# Mutational analysis of a minibinder against a Streptomyces phosphopantetheine-binding protein

The target was a polyketide synthase-like phosphopantetheine-binding domain-containing protein from Streptomyces, possibly represented by a single domain. Its binding site was a helical surface with a hydrophobic centre and a charged rim.

Target sequence: MDRATAAAALRSGDADRSAHAAAYLRALLAGCLGTTPDHVTLERPLEAQGFDSVTVAGISVLIEEDLGVRVPIAELARTGLGELARRLASATRTDEGEAGADGPVDRSR

Starting 65-residue minibinder: SPTRAEQMAIDDPTLEQGIRNFRAVLEMLKREGDPRMTDAAIERLLRKSRRAVEEHFAAERAARQ

All structures and outcomes were computed, not measured experimentally.

The binder presented two helices joined by a loop. On helix 1, Phe22 lay against target Thr55, Gly58 and Leu62, and Val25 against target Cys32. Loop residue Asp34 formed a salt bridge with target Arg3, while helix 2 met target Val54, Val61, Leu62, Glu65 and Ile73. Each variant was built on the running best, initially this design, and compared with it. All mutations were in the binder.

## 1. G18L+D34W+R36Y+V53W

G18L+D34W+R36Y+V53W was predicted to lower affinity sharply. No reliable binding pose emerged, so new contacts could not be assigned. Trp34 lacked the charge that had paired Asp34 with target Arg3, and enlarging Gly18 and Val53 may have crowded target Val54. The individual effects were inseparable, and the starting design was retained.

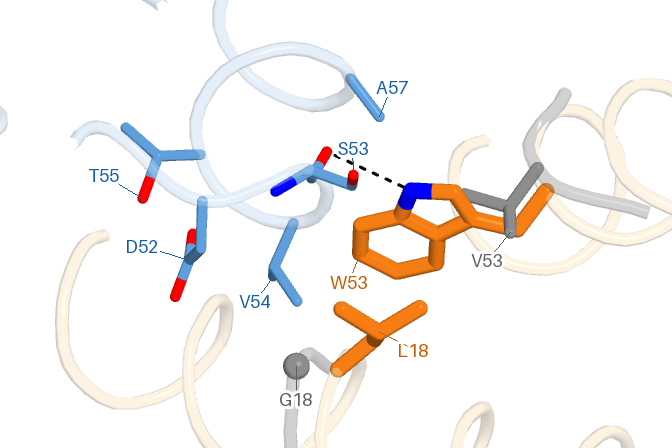
V53W and G18L near target Asp52, Val54 and Thr55, with old side chains gray, new ones orange and target residues blue. These views use one predicted model apiece and draw its polar contacts as dashes; the text counts only contacts that most of the models share.

## 2. S49F

S49F was a large predicted improvement on the running best. Ser49, on helix 2, had only grazed target Ala57, Gly58 and Val61, whereas Phe49 packed against target Val54, Ala57 and Gly58. Alanine and glycine leave room on a helix surface, which the ring probably filled. Binder Phe22 and Leu45 also gained contact with target Val61, although binder Asn21 lost its hydrogen bond to target Asp52. S49F was carried forward.

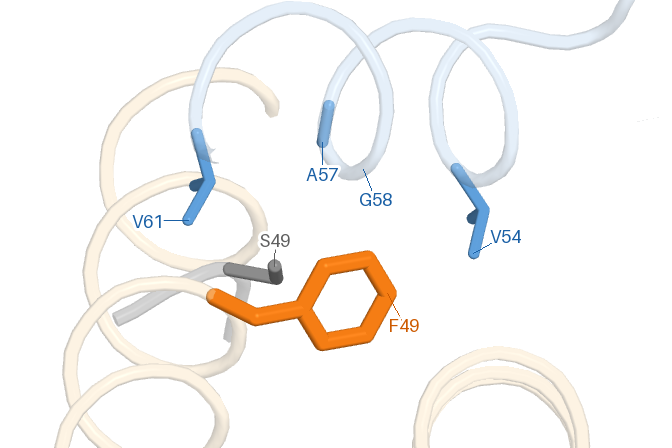
S49F with target Val54, Ala57, Gly58 and Val61.

## 3. L29Q+R44K+K48I+A52M

When L29Q+R44K+K48I+A52M was applied, modelled binding weakened greatly. Gln29 on helix 1 traded packing against target Arg3 and Leu62 for a hydrogen bond to that arginine, perhaps a poor return for the hydrophobic contact. On helix 2, Lys44 kept the salt bridge to target Glu65, Ile48 stayed on target Val61, and Met52 reached target Val61 and Ile73. Binder His56 and Phe57 both lost packing. The variant was discarded.

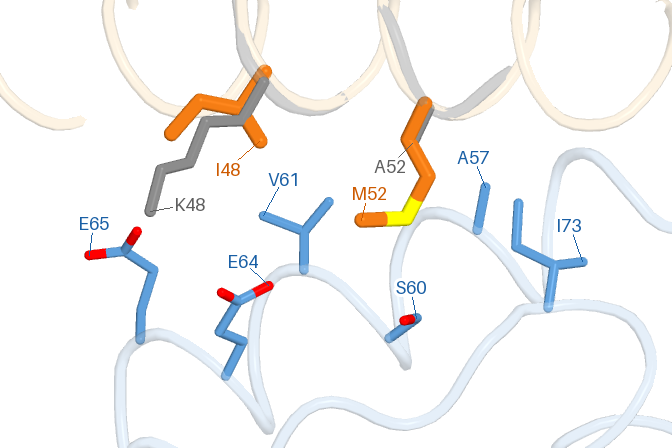
A52M and K48I with target Val61, Glu64, Glu65 and Ile73.

## 4. I10L+F22A+K48S+F49W

I10L+F22A+K48S+F49W amounted to a major downgrade in predicted binding. The binder could not be placed with confidence. Shortening Phe22 and Lys48 removed two side chains that had covered target Val61, and tryptophan may have been too large for the space Phe49 occupied. None of the mutations was kept.

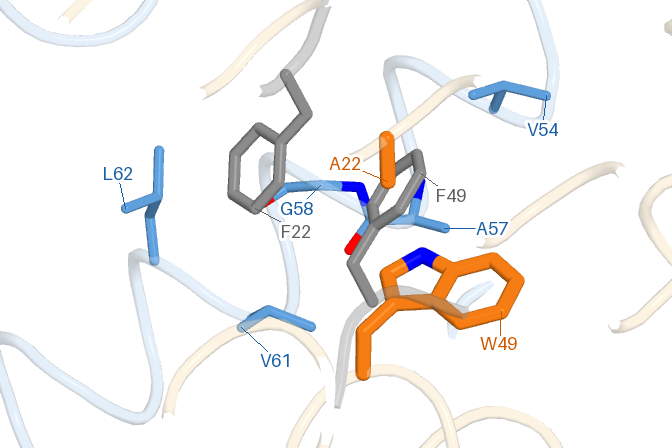
F49W and F22A with target Val54, Gly58, Val61 and Leu62.

## 5. A52L

A52L appeared inconsequential for predicted binding. Ala52 on helix 2 had brushed target Ile73, and leucine added only glancing contact with target Ser60 and Val61. It probably buried too little surface to matter and was not adopted.

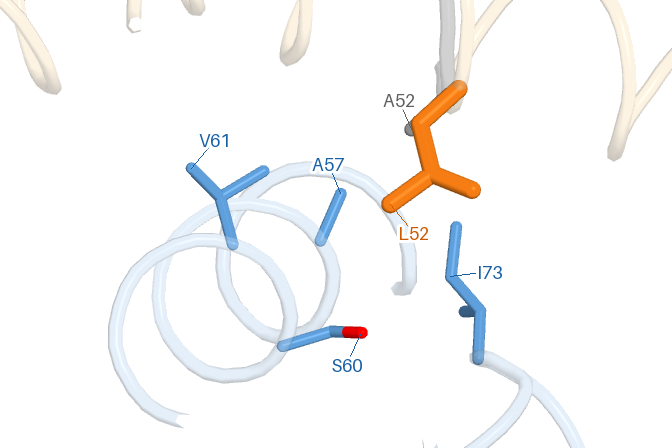
A52L with target Ala57, Ser60, Val61 and Ile73.

## 6. V25T

V25T left computed affinity essentially unchanged. Both residues rested on target Cys32 from helix 1, suggesting that threonine's similar branched shape preserved the fit despite its hydroxyl. The running best kept valine.

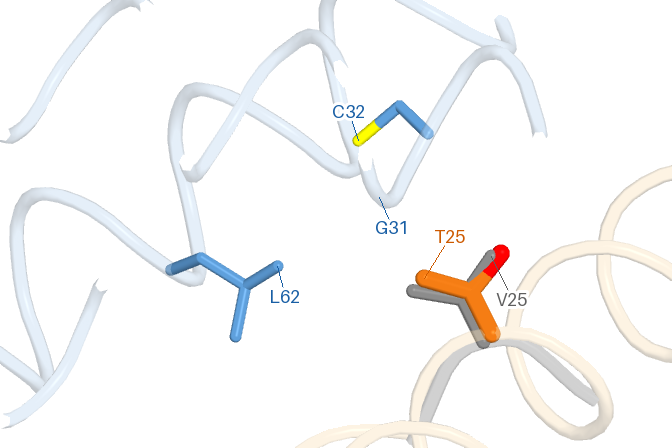
V25T with target Gly31, Cys32 and Leu62.

## 7. R36M

R36M was a predicted regression from the running best. Loop residue Arg36 had sat near the similarly charged target Arg11, so relief of repulsion might have been expected to help. However, Met36 only skimmed target Ala4 and Asp66, and binder Phe22, Leu29 and His56 lost packing against target Val61, Leu62 and Ser53, respectively. The local contacts did not explain the result, which may have been indirect. Arginine was retained.

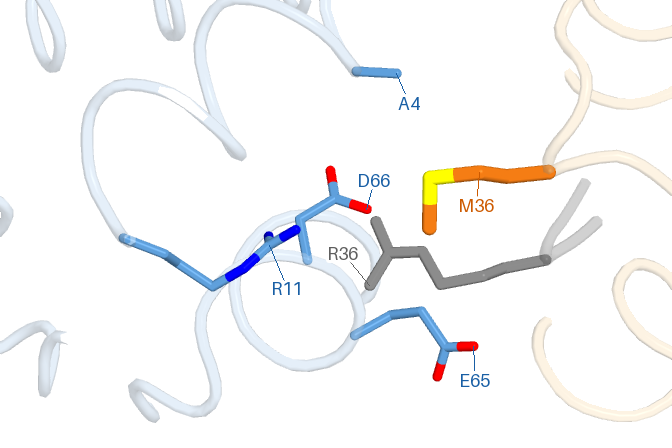
R36M with target Ala4, Arg11, Glu65 and Asp66.

## 8. I10K+L26V+M37G+F57L

With I10K+L26V+M37G+F57L, binding was expected to weaken substantially. Binder position 10 remained outside the interface. Val26 no longer reached target Leu62, Gly37 gave up light loop contacts, and Leu57 lost the packing of Phe57 on target Val54. The pose shifted, drawing binder Phe22 off target Val61 and Leu62. The smaller side chains may together have loosened the fit, and the variant was dropped.

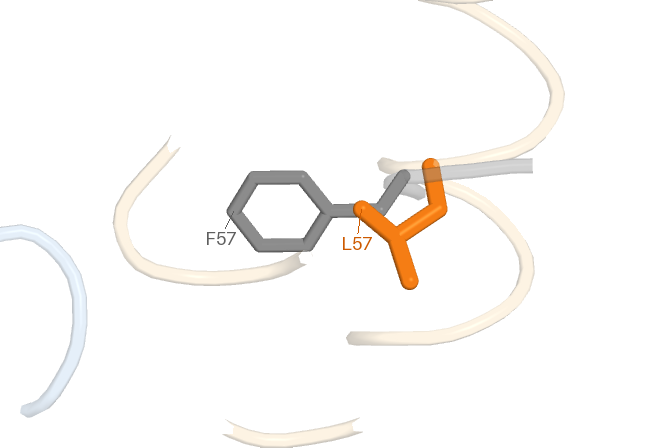
F57L with the old binder superimposed on the new pose and no target residue near enough to draw.

## 9. I10P+R36G+F49R+F57Y

I10P+R36G+F49R+F57Y represented a severe downgrade in modelled binding. Arg49 hydrogen-bonded to the backbone of target Val54 and lay along target Ala57, Gly58 and Val61, probably at the cost of placing a charge on a nonpolar patch. Tyr57 had only faint contact with target Val54. Gly36 and Pro10 made no lasting contact, though proline may have disturbed helix 1. The running best stood.

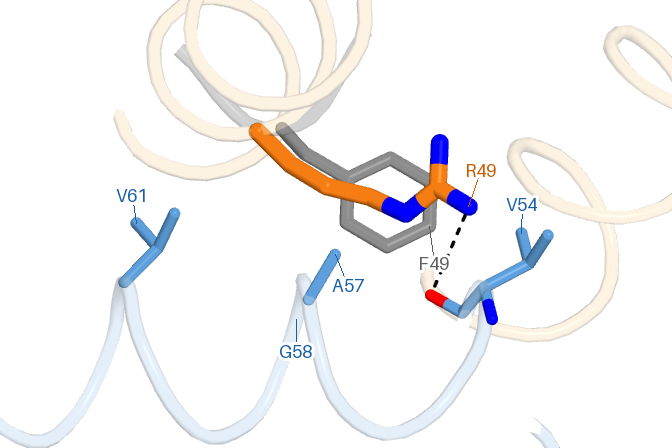
F49R with target Val54, Ala57, Gly58 and Val61.

## 10. F22I+V25L+L26V+H56W

F22I+V25L+L26V+H56W appeared strongly detrimental to predicted binding. In a shifted pose, Ile22 met target Val54 instead of Gly58, Val61 and Leu62. Leu25 gained target Leu62 as Val26 lost it, and Trp56 kept its packing but not the hydrogen bond to target Ser53. Binder Phe49 slid off target Val54 and Ala57, suggesting that the reshaped surface unseated this ring. The variant was set aside.

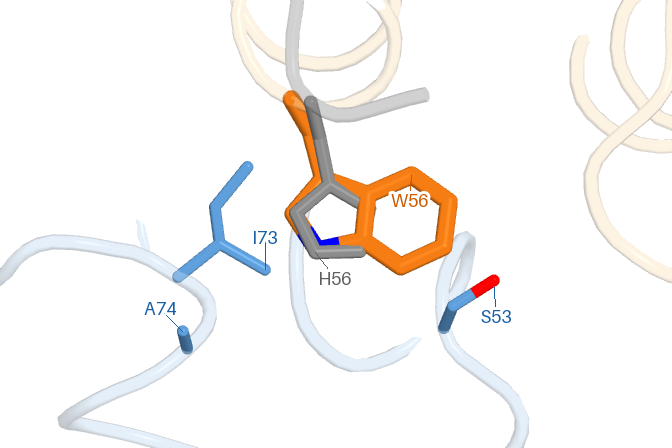
H56W with target Ser53, Ile73 and Ala74.

## 11. T14I+V25F+L45M+H56L

T14I+V25F+L45M+H56L raised predicted affinity. Phe25 covered target Gly31 as well as Cys32, and the flexible Met45 on helix 2 added target Leu62 to contacts with Val61 and Glu65. Leu56 still packed against target Ser53 but lost the hydrogen bond to it and the contact with target Ile73. Ile14 stayed clear of the target.

In the binder loop, Asp34 now touched target Ala4, while Arg36 lay against target Arg11 and hydrogen-bonded to the backbone of target Glu65. Binder Phe22 lost target Leu62. Broader packing and a better seated loop plausibly outweighed the losses, although no single mutation could be credited. All four were carried forward.

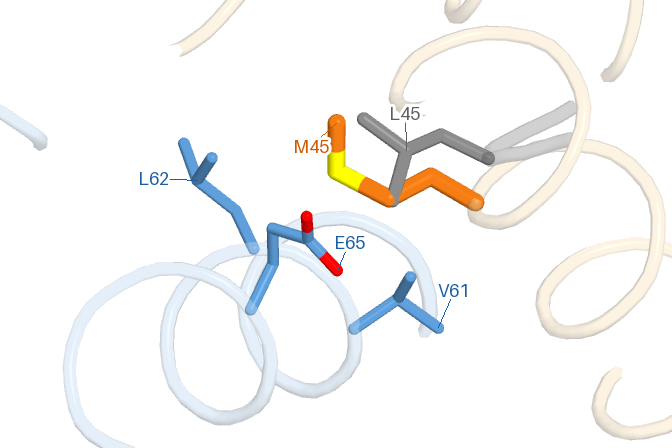
L45M with target Val61, Leu62 and Glu65.

## 12. R20A

R20A gave no appreciable predicted change from the running best. Neither side chain at this helix 1 position engaged the target steadily, which probably explained the tolerance. Binder Leu56 gained contact with target Ile73 without evident benefit, and the mutation was not kept.

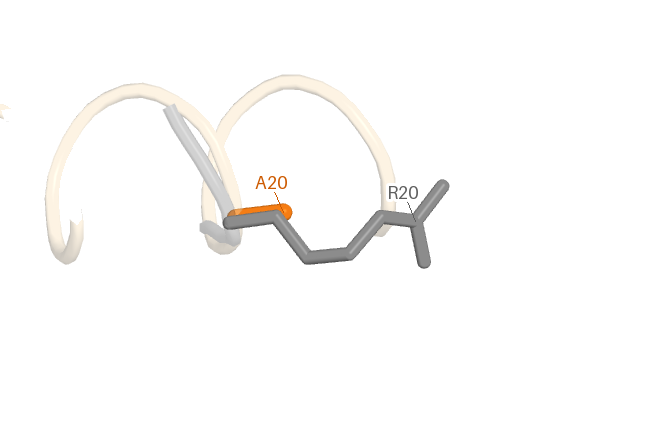
R20A, with no target residue near enough to draw.

## 13. L26V+D34T+R36Q+E55R

When L26V+D34T+R36Q+E55R was introduced, computed binding weakened. Thr34 lost the salt bridge to target Arg3 and the packing on target Ala4, while Gln36 lost target Arg11 and Glu65. Val26 gave up a marginal contact with target Leu62, and binder position 55 made none before or after. Release of the loop from the charged rim was a likely cause, though not isolated. The variant was discarded.

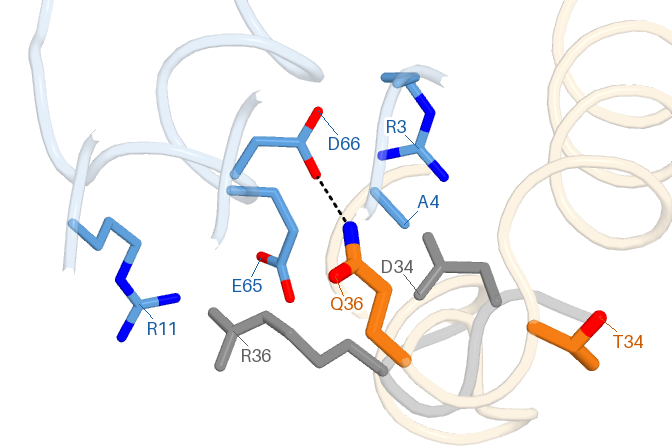
R36Q and D34T with target Arg3, Ala4, Arg11, Glu65 and Asp66.

## 14. A52L

A52L, now made on the updated running best, was a neutral mutation for predicted binding. Leucine again approached target Ser60, Val61 and Ile73 without settling against them, and binder Asp34 lost its packing on target Ala4. The position seemed to accommodate leucine without profiting from it, so alanine remained.

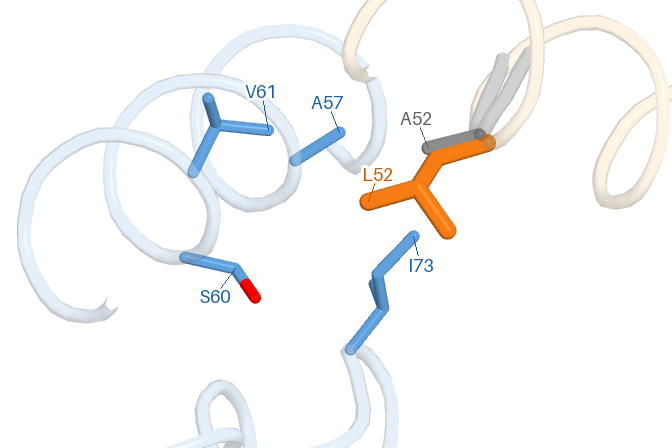
A52L beside target Ala57, Ser60, Val61 and Ile73.

## 15. P13A+R36K+M45L+L56F

P13A+R36K+M45L+L56F appeared to have little consequence for modelled binding. Lys36 kept a positive charge near target Arg11 but lost arginine's packing and hydrogen bond, and binder Lys48 lost its salt bridge to target Glu64. Leu45 released target Leu62, which binder Phe22 and Phe25 picked up. Phe56 added target Ile73, and Ala13 made no contact. Gains and losses may have cancelled, and the running best was unchanged.

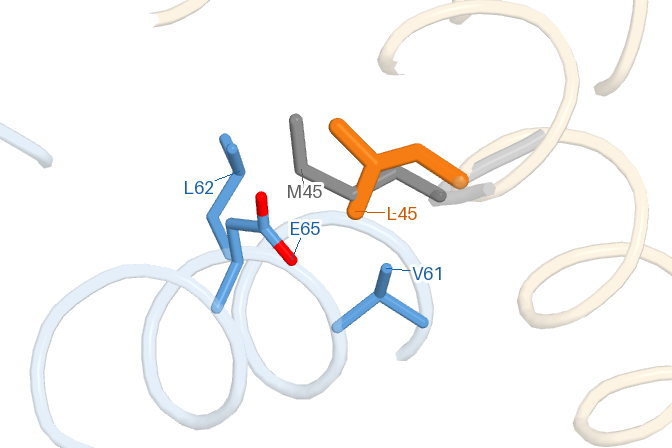
M45L with target Val61, Leu62 and Glu65.

## 16. F25N+R36D+K48N+F49N

F25N+R36D+K48N+F49N lowered predicted affinity markedly, and no dependable pose was obtained. Small polar asparagines replaced the rings that had covered target Gly31 and Gly58, as well as the lysine paired with target Glu64. Asp36 may also have been repelled by target Glu65 and Asp66. Any of these could have contributed, and none was retained.

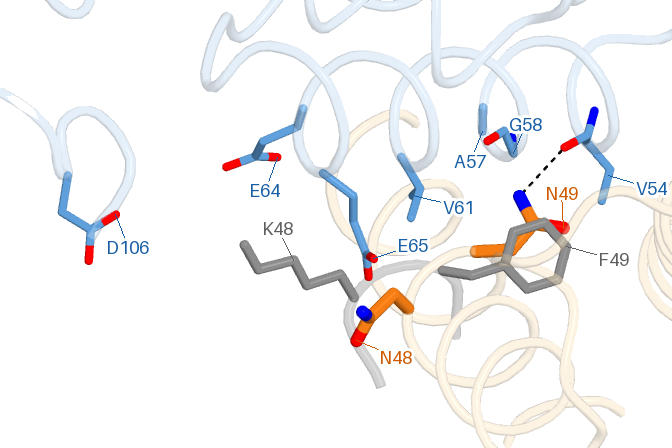
F49N and K48N with target Val54, Ala57, Gly58, Val61 and Glu64.

## 17. F22D+L26F+L29M+E55A

F22D+L26F+L29M+E55A was predicted to be about level with the running best. Asp22 only grazed target Gly58, where Phe22 had packed against both Gly58 and Val61. One helical turn away, however, Phe26 covered target Val61 and Leu62, plausibly compensating for the missing ring. Met29 kept target Leu62 and added Arg3, while Ala55 lay outside the interface. The variant was not adopted.

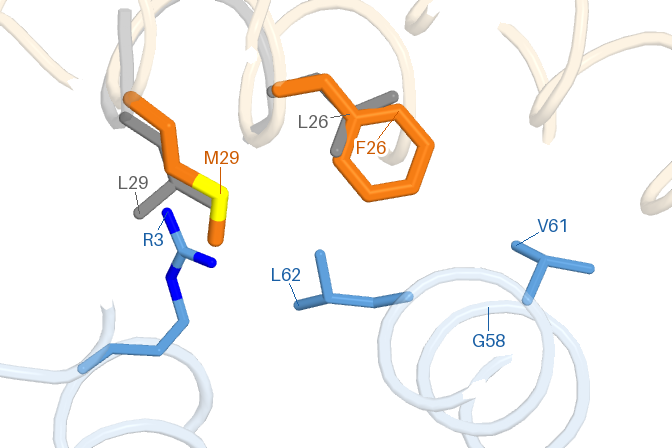
L29M and L26F with target Arg3, Gly58, Val61 and Leu62.

## 18. G18L+M37R+R44A+A52T

With G18L+M37R+R44A+A52T, binding was expected to weaken greatly. Leu18 gained packing on target Val54, but binder Val53 and Phe57 lost theirs, possibly through competition for the same surface. Ala44 abolished the salt bridge to target Glu65. Arg37 formed one with target Asp66 but sat near the positive target Arg3, and Thr52 met target Ala57 and Ile73. The new contacts apparently did not repay those lost, and the variant was dropped.

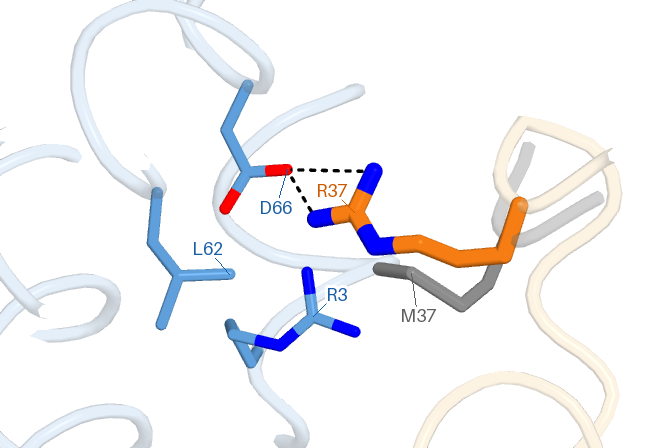
M37R with target Arg3, Leu62 and Asp66.

## Final design and preferences of the target

The best design was variant 11, carrying T14I+V25F+L45M+S49F+H56L relative to the start. Its predicted binding was far better than that of the starting design, and its interface was modelled with confidence.

Final sequence: SPTRAEQMAIDDPILEQGIRNFRAFLEMLKREGDPRMTDAAIERMLRKFRRAVEELFAAERAARQ

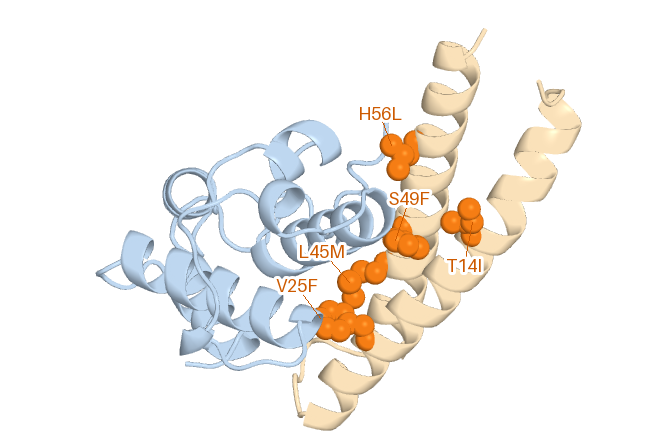
The final complex, with the target pale blue, the binder pale orange and side chains differing from the start as orange spheres.

The predictions most clearly favored phenylalanine at binder position 49, over target Val54, Ala57 and Gly58, the only gain traced to a single mutation. Around it they favored hydrophobic coverage: binder Phe22 on target Gly58 and Val61, Leu29 and Met45 on target Leu62, Phe25 on target Gly31 and Cys32, and Val53 and Phe57 on target Val54. Some alternatives were tolerated in combination, including a ring at position 26 instead of 22, Met29, Leu45 and Phe56.

At the rim, the predictions favored keeping charged binder residues: Asp34 against target Arg3, Arg44 against target Glu65, and Lys48 across target Val61 to Glu64. Binder position 36 preferred arginine to methionine despite the nearby target Arg11, and lysine was tolerated alongside other mutations.

The predictions disfavored variants that put tryptophan, arginine or asparagine at binder position 49, shortened Leu26 to valine, made Leu29 polar, or removed the rim charges, although these mutations came in groups and their separate costs remained uncertain. Glancing contacts, such as those of binder Leu52, brought no predicted gain.